The target is a C2 domain-containing protein from Brassicaceae.

Target sequence: MDLFVMVVGASGIGDGGEQKYNYKLRAWTNEDDPRQTKIVTTNADPEFREVLHLPQNMASSFLNLELFSVNSADTDAFFIGRANTALPMKTNANVYRKIKLQNLDTSGNIVTVGYLEVYLGLETG

Starting minibinder sequence: STLSFLANLFRDVESGEVEGDDEEEKEAAKTAKGKKKVKKEKKERKKAVLKLALELMREVMEEEMAQ

All structures and effects on binding described here are computed predictions, not laboratory measurements.

In the starting binder, our first reference, Val49 rests against target Tyr119, and Leu56 against target Met6 and Arg49. Does the mutant with V49L and L56I still hold onto the target as well as before?

Prediction: No, it holds on far less well. Both positions keep their partners, and Leu49 also reaches target Met6, so the contacts do not explain the drop. The reference stays.

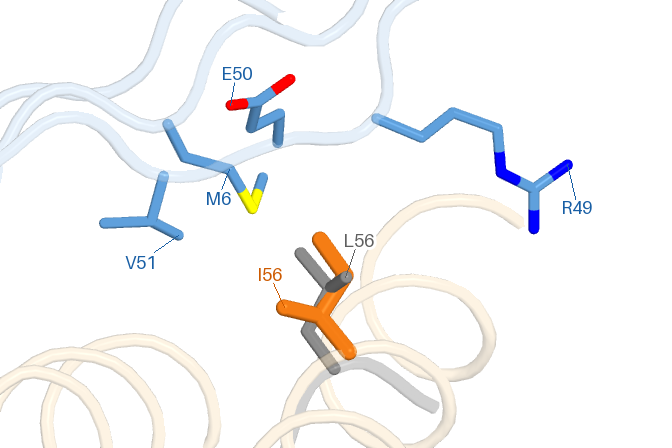
L56I beside target Met6, Arg49, Glu50 and Val51, with the old side chain gray, the new one orange and target residues blue. Throughout, dashed lines are the polar contacts of just the one model drawn; some don't hold up in repeat predictions, and the text doesn't count them.

Binder Ser4 hydrogen-bonds to target Glu123, Leu6 touches target Val51, and Asp22 lies against target Tyr96 and Lys98. True or false: combining S4D, L6P and D22S strengthens binding?

Prediction: False; binding gets much weaker, and the mutant cannot be placed reliably. Proline may disrupt the first helix, and Asp4 may repel target Glu123, though neither is tested alone.

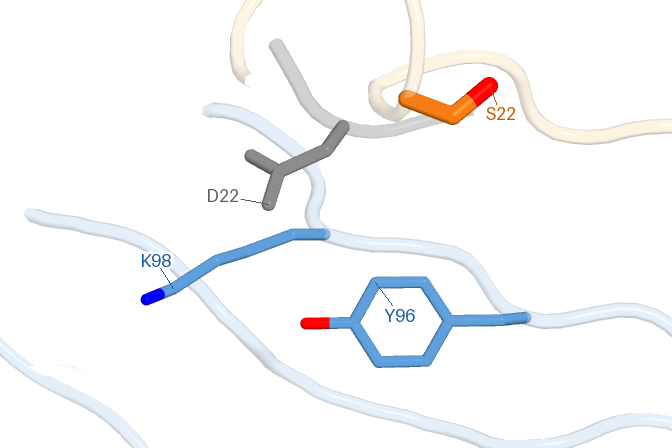
D22S overlaid on the reference pose, with target Tyr96 and Lys98.

Binder Val13 grazes target Tyr119, Glu23 bonds to the backbone of target Lys98 and Lys100, and Leu52 covers target Met6, Val8 and Arg49. Do V13L, E23D and L52F compromise recognition of the target?

Prediction: Yes, recognition is severely compromised. Leu13 sits more fully on target Tyr119, Asp23 adds target Tyr115, and Phe52 keeps the old partners. Binder Arg45 gains bonds to target Tyr96 and Glu117, while Glu55 loses its salt bridge to target Arg49. The bulkier side chains may shift the third helix.

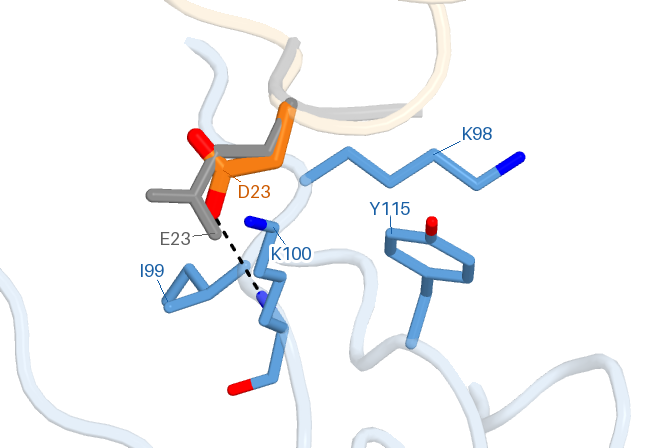
E23D with target Lys98, Ile99, Lys100 and Tyr115.

Gly20, in the binder's strand, only brushes target Tyr96, and Lys39, in its third helix, has no lasting contact. Should you expect G20D and K39A to boost binding?

Prediction: No, expect essentially no change. Neither new side chain engages the target appreciably. Binder Glu19 gains a backbone bond to target Asn94 and contact with target Val95, perhaps offset by Leu52 leaving target Val8. Neither substitution is kept.

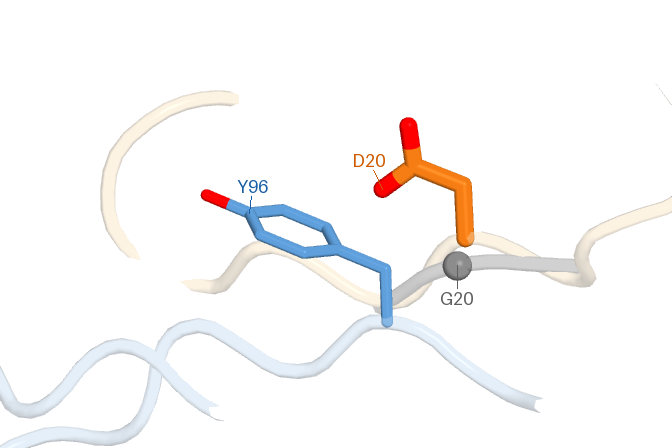
G20D beside target Tyr96.

Binder Phe5 nestles among target Phe4, Met6, Val51 and Gly121, while Arg45 leans on the same target Tyr96 that Gly20 skims. Are F5E, G20D and R45L likely to make the binder stickier?

Prediction: No, likely far less sticky, with no dependable bound arrangement. G20D is tolerated in the previous mutant, so suspicion falls on putting a charge into a hydrophobic patch, removing Arg45, or both.

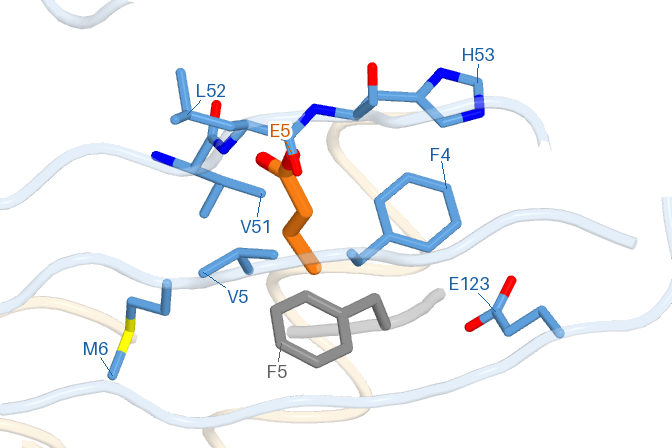
F5E overlaid on the reference pose, with target Phe4, Val5, Met6, Val51, Leu52, His53 and Glu123.

The backbone of binder Ser1 bonds to target Glu123, Thr2 touches target Val51, and Arg45 meets target Tyr96. Does the mutant with S1V, T2F and R45D hold on as well as the reference?

Prediction: No, its hold is much poorer, and its position is uncertain. Asp45 reverses a charge near target Glu117 and may be repelled, although the larger residues at the binder's tip could also interfere.

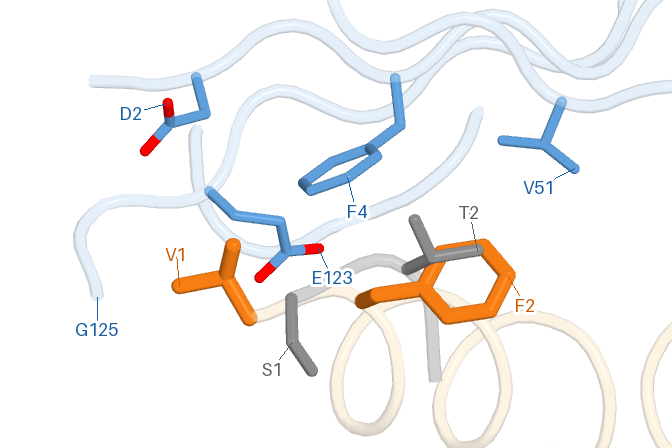
S1V and T2F with target Asp2, Phe4, Val51, Glu123 and Gly125.

Binder Leu6 contacts target Val51, Asp22 contacts target Tyr96 and Lys98, and Val49 contacts target Tyr119. True or false: L6M, D22K and V49Y together strengthen binding?

Prediction: False; binding weakens sharply, and no trustworthy complex emerges. Both mutants that enlarge Val49 fare badly, suggesting limited room there, but Lys22 could also repel target Lys98.

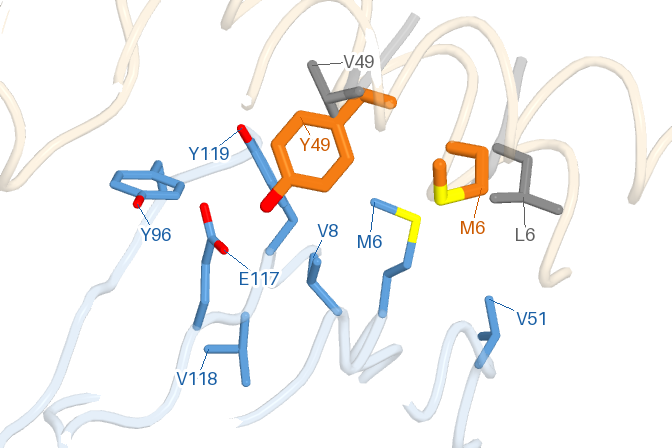
V49Y and L6M overlaid on the reference pose, with target Met6, Val8, Val51, Tyr96, Glu117, Val118 and Tyr119.

Binder Thr2 touches target Val51, Asp21 pairs its backbone with target Tyr96 and Lys98, and Glu55 forms a salt bridge with target Arg49. Do T2K, D21E and E55Q compromise recognition?

Prediction: No, recognition is about the same. Lys2 adds contact with target Phe4 and a bond to the backbone of target Val51, Glu21 preserves the pairing, and Gln55 hydrogen-bonds to target Arg49. These polar replacements seem to do similar jobs, and the reference stays.

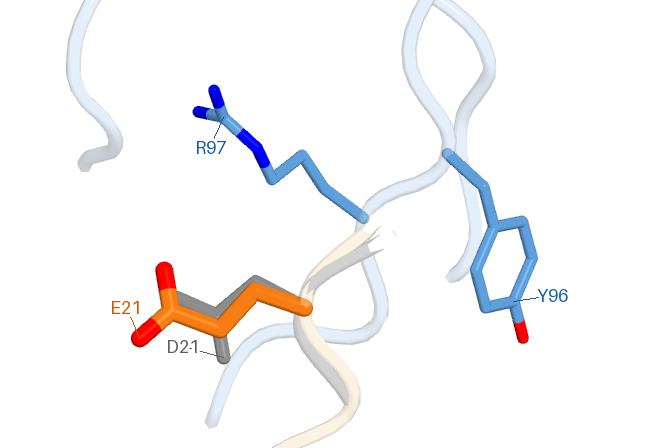
D21E with target Tyr96 and Arg97.

Binder Asp21 pairs with the target's strand, and Leu56 lies on target Met6 and Arg49. Should you expect D21L and L56V to boost binding?

Prediction: No, expect a decline. Leu21 keeps the backbone bonds and meets target Arg97, and binder Glu63 gains a salt bridge to target Lys38. However, Val56 loses target Met6 and scarcely reaches target Arg49 and Val51, so valine is plausibly too short.

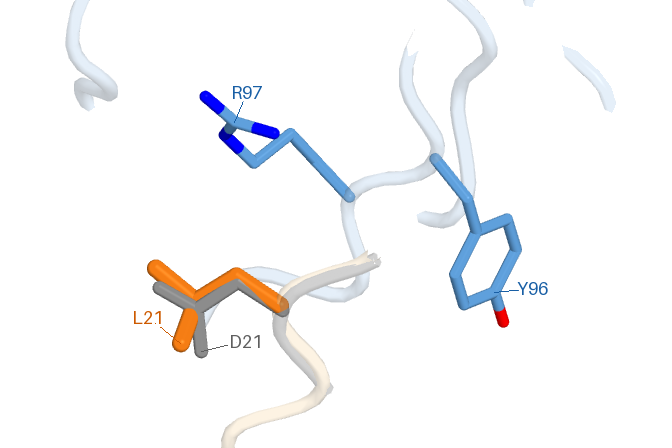
D21L with target Tyr96 and Arg97.

In the binder's strand, Gly20 hardly meets target Tyr96, and Asp21 binds through its backbone. Are G20I and D21E likely to make the binder stickier?

Prediction: No, likely unchanged. Ile20 settles on target Tyr96, Glu21 on target Arg97, and Glu19 engages target Asn94 and Val95. The added contacts bring no evident benefit, and the starting design remains the reference.

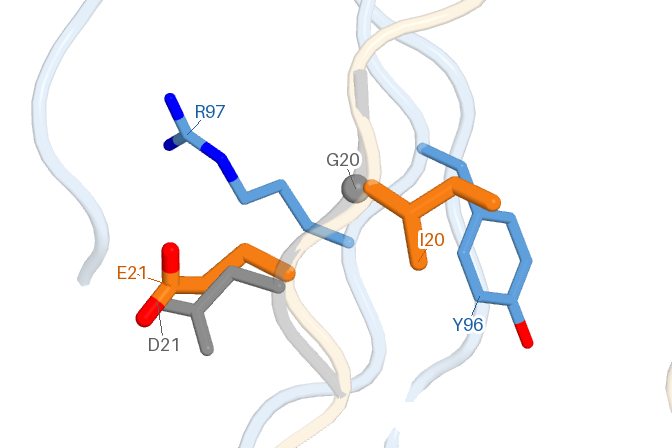
D21E and G20I with target Tyr96 and Arg97.

Asp12, in the binder's first helix, hydrogen-bonds to target Asn94, while binder Lys42 has no steady partner on the target. Does the mutant with D12N and K42R hold on as well as before?

Prediction: Yes, and even better, making it the new reference. Asn12 keeps the bond, and target Asn94 also gains a backbone bond from binder Leu9 and contact with binder Val18. A neutral amide may let this region settle closer, though Arg42, still without a steady contact, could help indirectly.

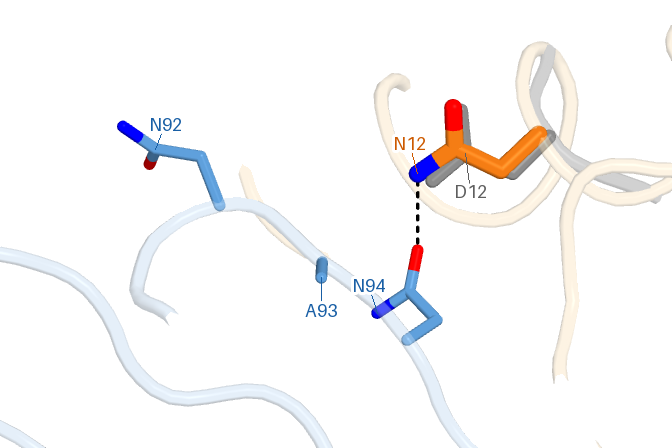
D12N with target Asn92, Ala93 and Asn94.

Glu27, in the binder's second helix, makes no persistent contact, whereas Arg45 rests on target Tyr96. True or false: adding E27L and R45V strengthens binding?

Prediction: False; binding gets weaker. Leu27 stays unengaged, and Val45 leaves target Tyr96, merely grazing target Tyr119. Binder Asp21 loses its backbone pairing and Asp22 its contact with target Tyr96, suggesting that the long arginine helps seat the strand.

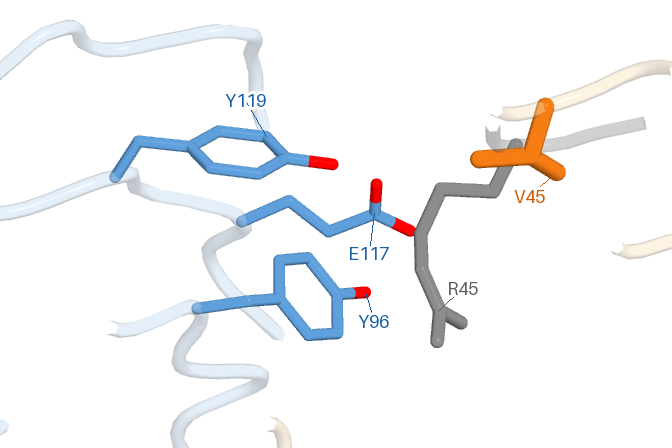
R45V with target Tyr96, Glu117 and Tyr119.

Binder Ser4 bonds to target Glu123, and Glu23 runs along target Lys98, Ile99 and Lys100. Do S4N and E23D compromise recognition?

Prediction: No, recognition is essentially unaffected, probably because both preserve their hydrogen bonds. Asp23 trades target Ile99 for Tyr115. Neither substitution is kept, but this tolerance points toward V13L or L52F in the earlier decline involving E23D.

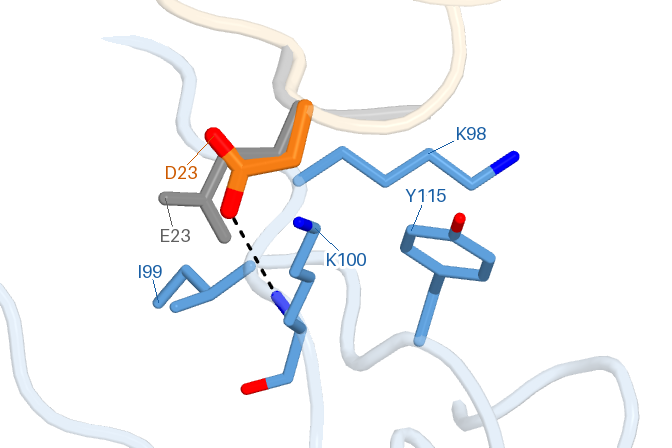
E23D with target Lys98, Ile99, Lys100 and Tyr115.

Binder Glu17 sits in a loop just brushing target Asn94, while Lys33 and Ala53, in the third helix, lack stable target contacts. Should you expect E17L, K33E and A53I to boost binding?

Prediction: No, expect no real change. Leu17 and Glu33 remain peripheral. Ile53 reaches target Met6, but binder Leu9 loses its bond to target Asn94, perhaps cancelling the gain. The reference stays.

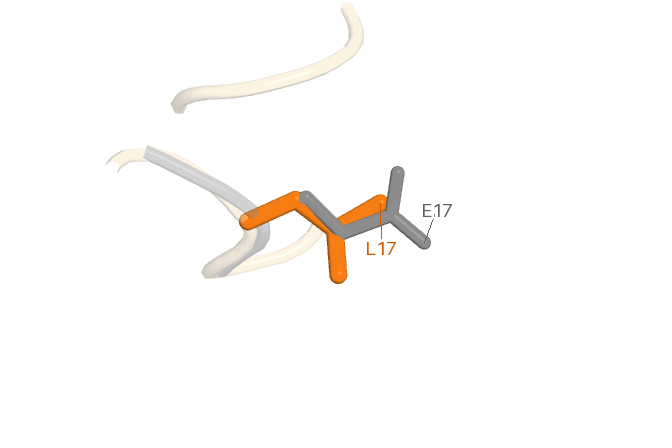
E17L, with no target residue near enough to draw.

Binder Gly20 offers little to target Tyr96, and the binder's helical residues Ala28 and Glu41 have no regular target partners. Are G20I, A28L and E41I likely to make the binder stickier?

Prediction: Yes, likely stickier, and this mutant becomes the reference. Ile20 lies against target Tyr96, Glu19 extends the backbone pairing to target Asn94, and Asp21 forms a salt bridge with target Arg97, although binder Glu23 and Glu24 lose some contacts. G20I brings no gain in the earlier mutant with D21E, so context seems to matter: retaining Asp21, the substitutions already adopted, or indirect effects of Leu28 and Ile41, which remain off the interface.

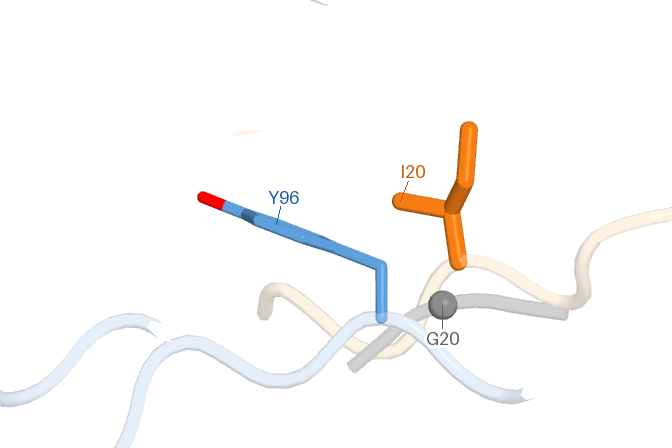
G20I beside target Tyr96.

Binder Ser4 bonds to target Glu123, Phe5 fills the patch around target Met6, and Asp21 engages target Tyr96 and Arg97. Does the mutant with S4K, F5M and D21Y still hold on as well?

Prediction: No, it holds on less well. Lys4 loses the hydrogen bond, and Met5 keeps target Phe4 but gives up target Met6, Val51 and Gly121. Tyr21 forfeits the salt bridge while gaining target Ile99 and backbone pairing with target Lys98. The losses probably outweigh these gains, though no single substitution can be blamed.

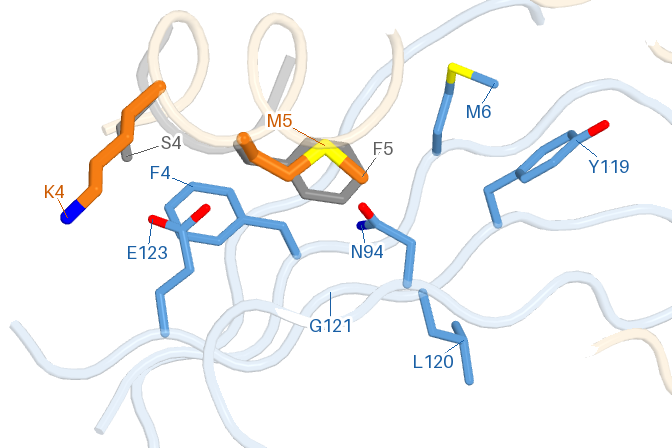
F5M and S4K with target Phe4, Met6, Asn94, Tyr119, Leu120, Gly121 and Glu123.

The best design carries D12N, G20I, A28L, E41I and K42R, and is predicted to bind far better than the start.

Final sequence: STLSFLANLFRNVESGEVEIDDEEEKELAKTAKGKKKVKKIRKERKKAVLKLALELMREVMEEEMAQ

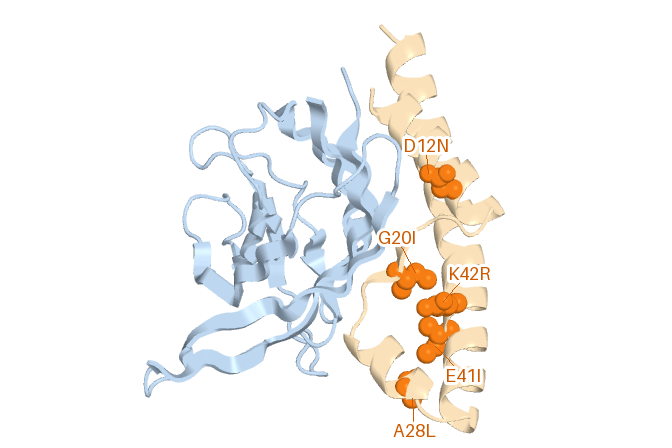
The final complex, with the target pale blue, the binder pale orange and side chains that differ from the start as orange spheres.

The predictions favor a binder that covers the hydrophobic face of the target's sheet and pairs with its edge. On the face, they favor aromatic Phe5 among target Phe4, Met6, Val51 and Gly121, leucines at binder positions 6, 9, 52 and 56, and compact Val49 on target Tyr119. At the edge, they favor backbone bonds from binder Glu19 and Asp21, with Val18, Ile20 and the long Arg45 around target Tyr96. Polar partners suit the rim: serine or asparagine at position 4 for target Glu123, Asn12 for target Asn94, acidic Asp21 and Glu24 for target Arg97 and Lys98, and glutamate or glutamine at position 55 for target Arg49.

Because every mutant combines substitutions, the cautions are inferences. The predictions disfavor replacing binder Phe5 or Arg45, putting proline in the first helix, enlarging Val49 or Leu52, and exchanging Leu56 for a beta-branched residue.